Biochemist: A tryptophan stands out at this site, on a strand beside a helix of the ATP-dependent Clp protease proteolytic subunit.

The target sequence is: MTTHIVNFTGPINSATCGQLIDKCSQAVQQDASEIILKIATMGGECSYGFSLYNFLMSLPVPVHTHNLGTVESMGNILFLAGRKRTACRHSKFLFHPFHWNIHGSVDHSRMSEYAMSLDYDLQLYADIVKERTEGAEQSLDIAKYLMAAPRILNPEEALATGLIHAVDDAYMPAGAVSWAVHS

The starting minibinder, 68 residues long, is: SPFPNIKGPIVNFSFSDGRRAAVNYDVFRELIDLKAELFGEDDVSEDDLYAAAERLAERLGRRLVEVV

Here is the predicted structure of the unmutated complex.
Amino acid sequence: MTTHIVNFTGPINSATCGQLIDKCSQAVQQDASEIILKIATMGGECSYGFSLYNFLMSLPVPVHTHNLGTVESMGNILFLAGRKRTACRHSKFLFHPFHWNIHGSVDHSRMSEYAMSLDYDLQLYADIVKERTEGAEQSLDIAKYLMAAPRILNPEEALATGLIHAVDDAYMPAGAVSWAVHS
Amino acid sequence: SPFPNIKGPIVNFSFSDGRRAAVNYDVFRELIDLKAELFGEDDVSEDDLYAAAERLAERLGRRLVEVV
Repeated sequence: MTTHIVNFTGPINSATCGQLIDKCSQAVQQDASEIILKIATMGGECSYGFSLYNFLMSLPVPVHTHNLGTVESMGNILFLAGRKRTACRHSKFLFHPFHWNIHGSVDHSRMSEYAMSLDYDLQLYADIVKERTEGAEQSLDIAKYLMAAPRILNPEEALATGLIHAVDDAYMPAGAVSWAVHS
Repeated sequence: SPFPNIKGPIVNFSFSDGRRAAVNYDVFRELIDLKAELFGEDDVSEDDLYAAAERLAERLGRRLVEVV
């Protein structure tokens, strides 16, 4: 039985998405019995965040996630892929309204298509959070956090809302294999 | 931010000539309607789209700010 740890630090983008897929695939090829994804991120691009969530959920071994210090924005989607979810005592989670970018080289007639895509991303984010935290003592008011006002949660609030299952300072089990993802 | 009192999600435009604009998501959806009203469903130039955004900002008592 071999635990593999993947340390993810930095933004969610094409490069870190590729690295995470690569390291998790290598861990599975090396007969990992479980993967612990330790996360410190301020978020990043929605498309890569959703892709990583689905990838982690598809892995043939249990994936657990751990907040090393801060998990923000699309980092919360990545974090929610964890079957077991934990956070350090000295950590935070941040939800905030989305910021999108439309580049001038894009055909402006596509504005309605962009609006549909943005609506879909907002709903998809909210649906994942609600599903993964279902049954908690308190609920996350995700619509408010995405549309109106940011929310910071400390570990006790994260526990009460079902974002995490335990507060636990990270340690490395004897014999664990470690991988790094960074930009 | 060109709209310091913007609440909710923000959509940033980067135009090919280096002009930039930021609007909240609700304003972005109103811009789609205004563009359709002024120009129909056809493609418009970046100048026409920017002009529509300026008219909308004026109507809402806000300022559309270019980011140099």

What kind of evidence is there for its variants?

Structural biologist: The structures and every rise or fall in binding are computed, with no measurement to confirm them. Mutations are always in the binder, and any residue numbered above 68 is the target's.

Biochemist: What does Val11Glu do, in the binder's first strand?

Structural biologist: The starting design has no reliable placement on the target, so Val11 has no contacts to describe. Computed binding goes down. The variant cannot be placed either, which leaves the cause open, and the start remains the current lead.

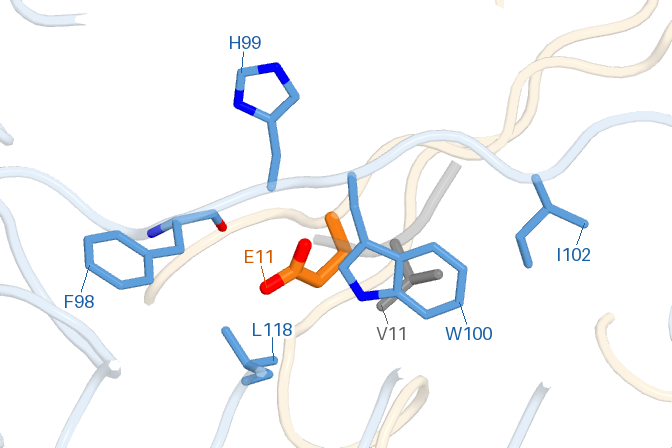
Val11Glu is shown with the old side chain in gray, the new one in orange, and target Phe98, His99, Trp100, Ile102 and Leu118 in blue. These views use one predicted model apiece and draw its polar contacts as dashes; the description keeps to bonds found in a majority of the models.

Biochemist: And Ser16Gly, in a loop?

Structural biologist: Ser16 likewise has no known partners. This design is a poorer predicted binder, and its position stays uncertain. Glycine may loosen the loop, but there are no contacts to support that idea.

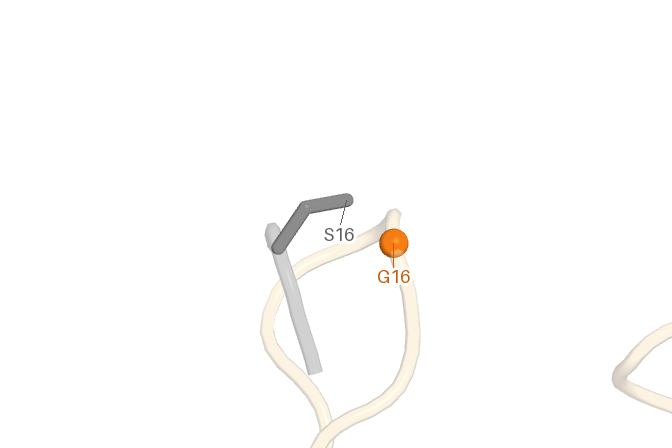
Ser16Gly is shown with no target residue near enough to draw.

Biochemist: What about Pro9Ile + Ile10Thr?

Structural biologist: These sit where a loop enters the first strand, with no trustworthy contacts. The pair is predicted to bind worse and is dropped. No clear pose emerges, and neither mutation can be blamed individually.

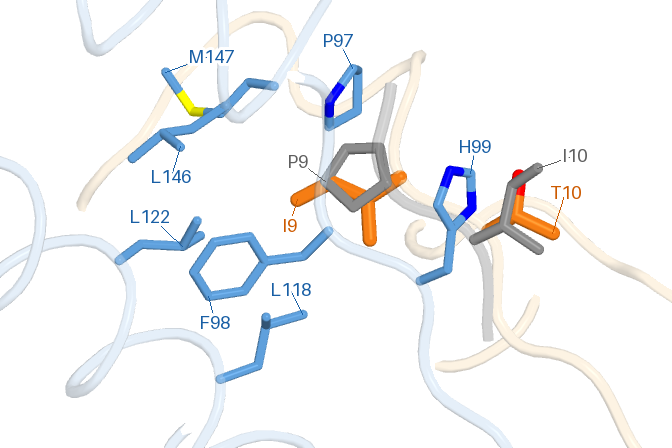
Pro9Ile + Ile10Thr is shown near target residues including Pro97, Phe98, His99 and Met147.

Biochemist: How does Gly8Phe + Ser14Tyr fare?

Structural biologist: Gly8 is in a loop and Ser14 in the first strand, again without defined partners. Computed binding is about unchanged. The two aromatic rings leave the placement unresolved, so the start is still the current lead.

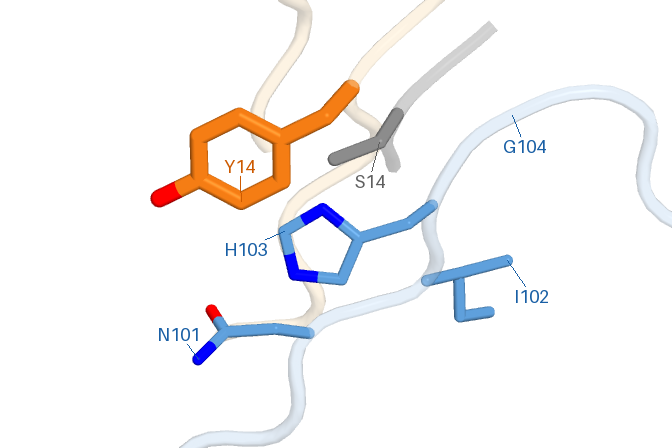
Ser14Tyr is shown beside target Asn101, Ile102, His103 and Gly104.

Biochemist: What happens with Ile10Ala?

Structural biologist: Ile10, in the first strand, has no dependable contacts either. This design is a far better predicted binder and becomes the current lead. It has a clear pose, in which Ala10 forms backbone hydrogen bonds with target Phe98 and Trp100 and rests against His99, so the binder's strand pairs with the target's. Isoleucine usually suits strands, but here its branched bulk probably keeps the backbones apart, whereas a methyl group lets them meet.

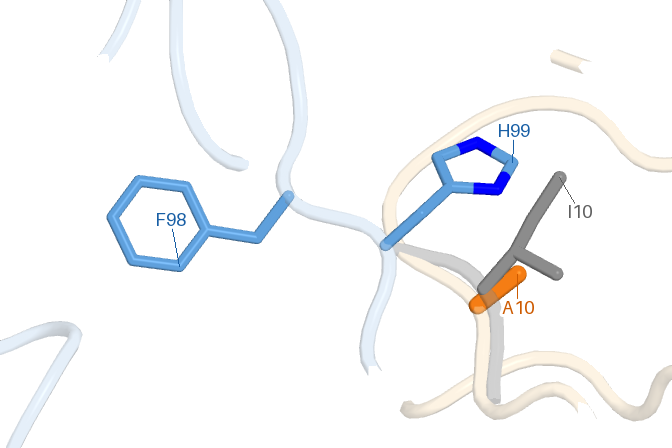
Ile10Ala is shown beside target Phe98 and His99.

Biochemist: Further along that strand, what does Asn12Ile do?

Structural biologist: Asn12 pairs its backbone with target Trp100 and Ile102, makes a further hydrogen bond to the Trp100 backbone, and both touches and hydrogen-bonds to Asn101. The variant is predicted to bind about equally well and is not kept. Isoleucine preserves the backbone pairing and trades the other contacts for packing against His99, while several contacts shift elsewhere. The gains and losses plausibly cancel.

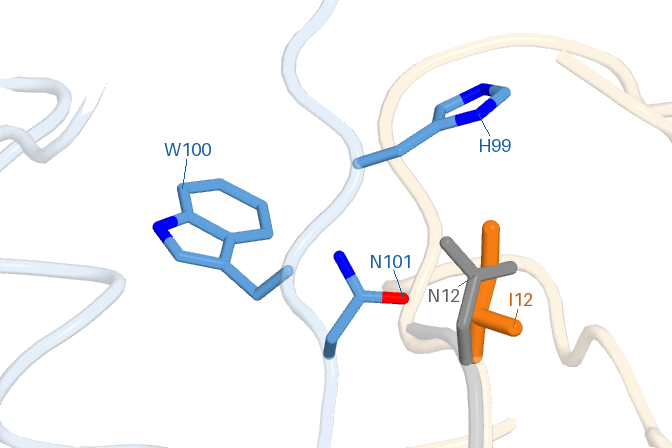
Asn12Ile is shown with target His99, Trp100 and Asn101.

Biochemist: And Glu41Met?

Structural biologist: Glu41, in a loop, lies against target His108, and their backbones share a hydrogen bond. Computed binding goes down, so glutamate stays. Methionine finds no lasting contact, and binder Asp33 also loses its hydrogen bond to His108. The loop seems to slip from its anchor, and a new contact between binder Phe28 and target Met111 apparently cannot compensate.

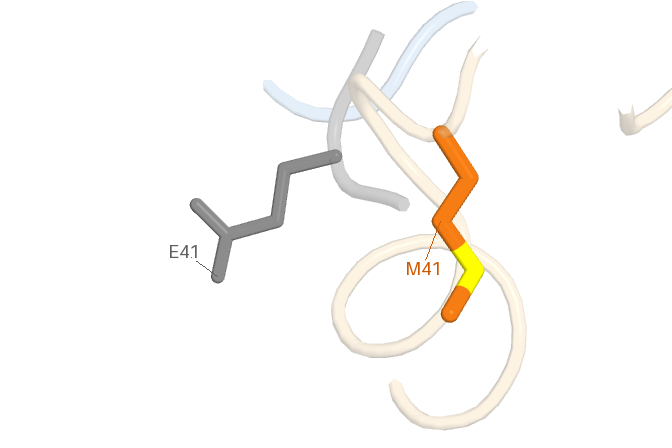
Glu41Met is shown with the old binder laid onto the new pose and no target residue close enough to draw.

Biochemist: What comes of Pro9Leu + Asn12Tyr?

Structural biologist: In the current lead, Pro9 nestles against target Pro97, Trp100 and Met147, while Asn12 bonds to Trp100, Asn101 and Ile102. This design is a far poorer predicted binder and is discarded. It no longer has a reliable pose. Losing proline's rigidity or adding tyrosine's bulk could upset the strand pairing, but the two effects cannot be separated.

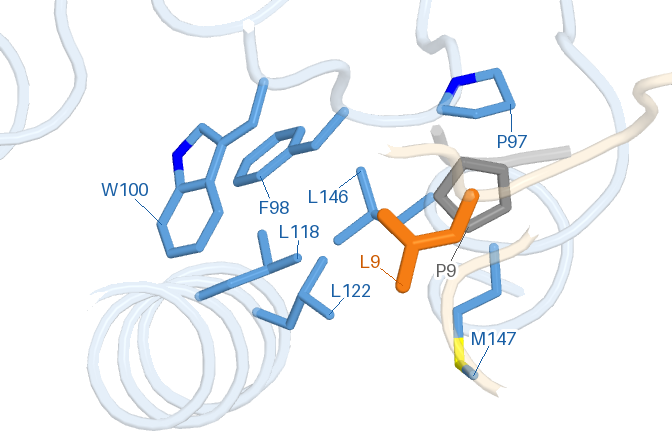
Pro9Leu is shown among target residues including Pro97, Trp100 and Met147.

Biochemist: How about Ser16Gln?

Structural biologist: This loop serine has no persistent contact with the target. The variant is predicted to bind worse and is set aside. Glutamine finds no partner either. Some contacts appear elsewhere, but binder Asp33 and Glu41 lose their hydrogen bonds to target His108. The effect may be indirect, since local contacts do not explain why serine outperforms both glycine and glutamine.

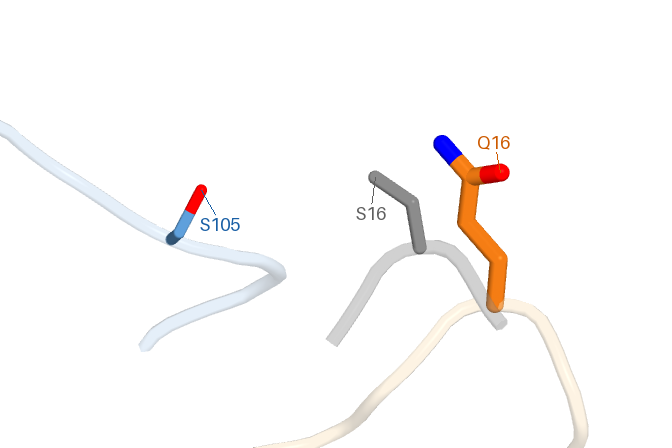
Ser16Gln is shown near target Ser105.

Biochemist: What does Val44Asp do?

Structural biologist: Val44, in a loop, makes backbone hydrogen bonds with target Gly104 and Val106 and leans on Met111. Computed binding goes up sharply, and the current lead now carries Ile10Ala + Val44Asp. Asp44 lies against Val106 and Asp107, with its backbone hydrogen-bonded to Ser105. Binder Phe28 gains packing against target Met111 and Tyr114, while Asn12 switches its hydrogen bond from Asn101 to His99. A small polar residue may let the loop settle differently and seat the binder's first helix better.

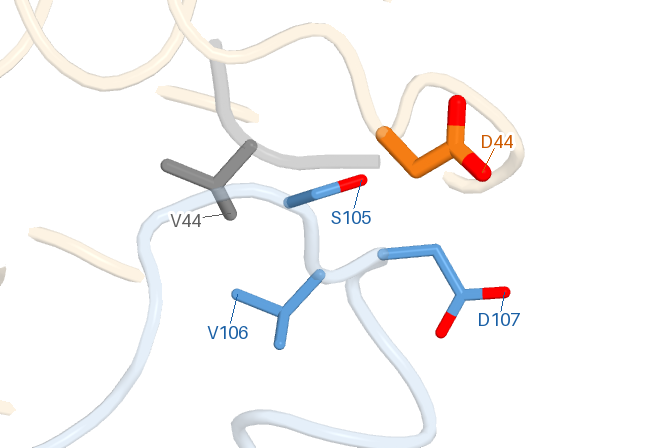
Val44Asp is shown near target Ser105, Val106 and Asp107, with the old binder laid onto the new pose.

Biochemist: And Asp26Ala + Leu49Phe?

Structural biologist: Asp26, in a loop, only grazes target Met147, and Leu49, in the second helix, contacts Gly104 and Met111. The result is a poorer predicted binder, so neither is kept. Ala26 has no stable contact, and Phe49 retains only Met111. Binder Ser14 also loses its hydrogen bonds to target His103 and Gly104. The larger ring might disturb that end of the strand pairing, though the alanine could also be responsible.

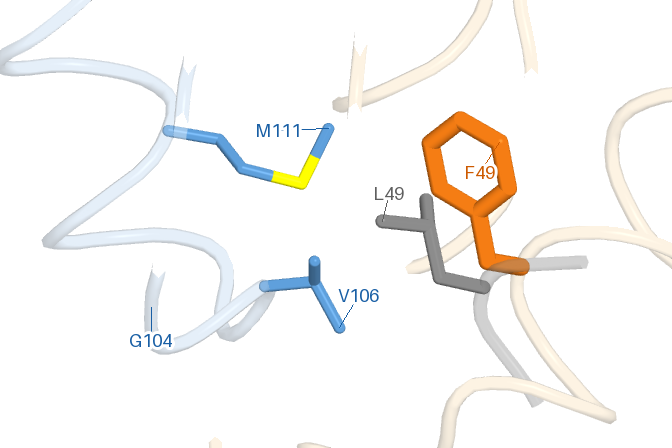
Leu49Phe is shown with target Gly104, Val106 and Met111.

Biochemist: What happens with Asp43Val?

Structural biologist: Asp43 is a loop residue that just brushes target Val106, Asp107 and His108. Computed binding goes down, leaving the current lead in place. Valine holds no steady contact, binder Lys35 loses its hydrogen bond to the Val106 backbone, Ala36 leaves His108, and Ser14 loses its bond to His103. A branched hydrophobic side chain may favor a loop shape that unsettles these contacts.

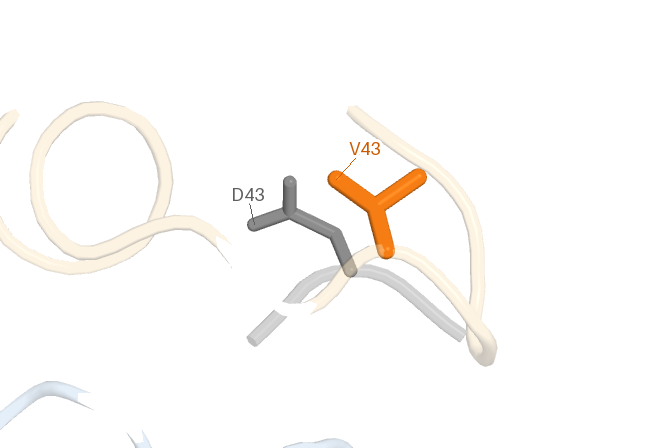
Asp43Val is shown with no target residue within drawing distance.

Biochemist: How does Asp44Asn compare?

Structural biologist: Asp44 touches target Val106 and Asp107 and bonds through its backbone to Ser105. The design is predicted to bind about the same, and aspartate stays. Asparagine keeps the packing without the Ser105 bond. That suggests neither this bond nor the negative charge is essential, and that size and polarity are what separate both residues from valine.

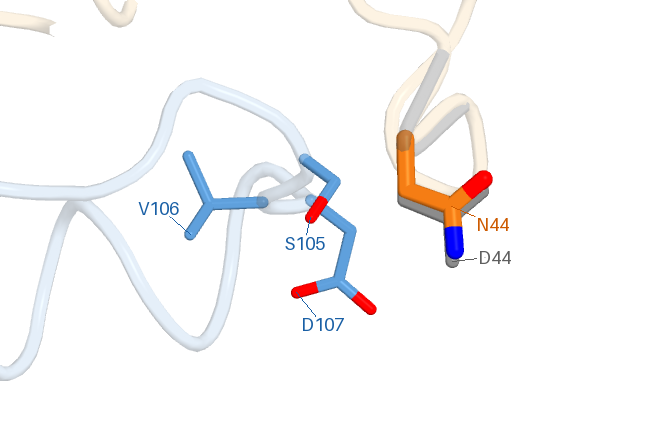
Asp44Asn is shown beside target Ser105, Val106 and Asp107.

Biochemist: What about Asn12Ile + Asp43Ser?

Structural biologist: Asn12 now hydrogen-bonds to target His99 and pairs its backbone with Trp100 and Ile102, while Asp43 skims Val106, Asp107 and His108. This design is a better predicted binder, and both mutations join the current lead. Ile12 keeps the pairing and packs against His99, Ser43 makes the same light contacts as aspartate, and binder Ser14 loses its bond to His103. Isoleucine favors strands, and serine removes a negative charge near target Asp107, so either might help. Asn12Ile alone makes little difference in an earlier background, but Asp43Ser never appears alone, so the credit belongs to the pair.

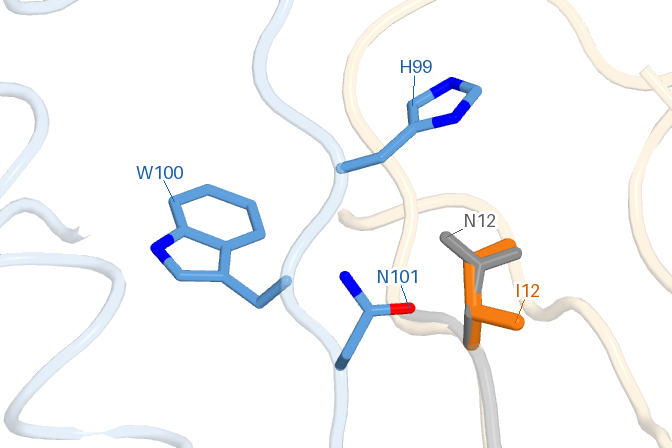
Asn12Ile is shown against target His99, Trp100 and Asn101.

Biochemist: And Ser14Met?

Structural biologist: Ser14, in the first strand, pairs its backbone with target Ile102 and Gly104. Computed binding holds roughly level, so serine stays. Methionine keeps those bonds and adds packing against Asn101, while binder Ala36 loses touch with target His108. This position appears to contribute mainly through its backbone.

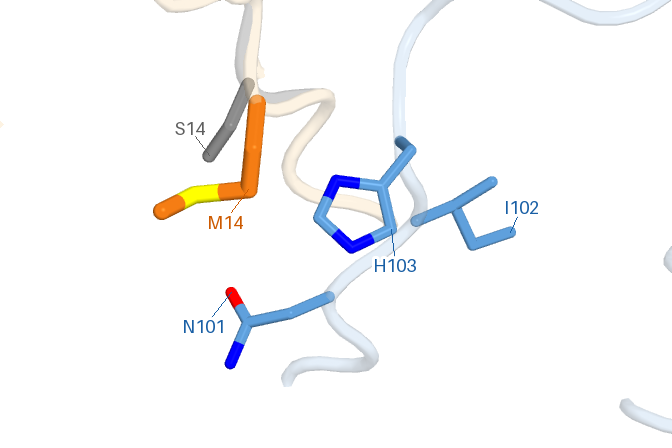
Ser14Met is shown with target Asn101, Ile102 and His103.

Biochemist: Which design is best overall?

Structural biologist: The one carrying Ile10Ala + Asn12Ile + Asp43Ser + Val44Asp. It is predicted to bind far better than the start, and its interface is modelled with confidence.

Its sequence is: SPFPNIKGPAVIFSFSDGRRAAVNYDVFRELIDLKAELFGEDSDSEDDLYAAAERLAERLGRRLVEVV

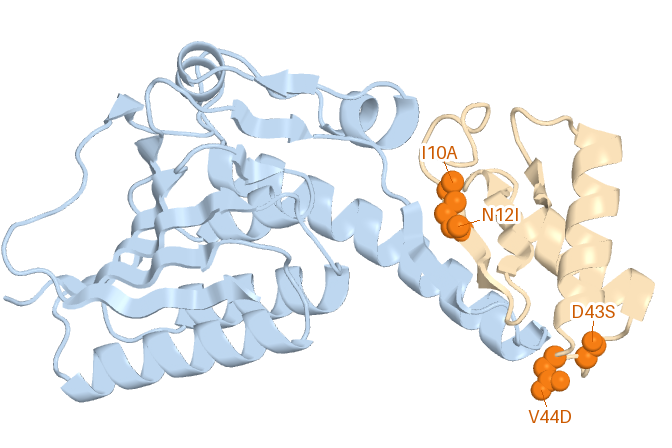
The whole final complex is shown with the target in pale blue, the binder in pale orange, and the side chains that differ from the start as orange spheres.

Biochemist: So what does this target want from a binder?

Structural biologist: The predictions favor a strand that pairs with the target's backbone from Phe98 to Gly104, through binder positions 10, 12 and 14. Position 10 does best with a small alanine, while 12 accepts asparagine or isoleucine and 14 serine or methionine. Around them, binder Pro9 fits against target Pro97, Trp100 and Met147, and the hydrophobic Val11 and Phe13 cover Ile102.

The target's helix offers a second surface. Binder Tyr25 touches Trp100, Leu118 and Leu122 and hydrogen-bonds to Asp119, which also forms a salt bridge with binder Arg29. Binder Phe28, Ile32 and Leu49 gather around target Met111. No single mutation tests these residues, so their value is inferred from the model.

Near target Val106 to His108, the predictions favor a polar binder loop, with glutamate at 41, a small polar residue such as serine at 43, and aspartate or asparagine at 44. They disfavor methionine at 41, valine at 43 or 44, isoleucine at 10, and glycine or glutamine at 16. Replacing Pro9 or Leu49 also looks risky, although that evidence comes only from paired mutations.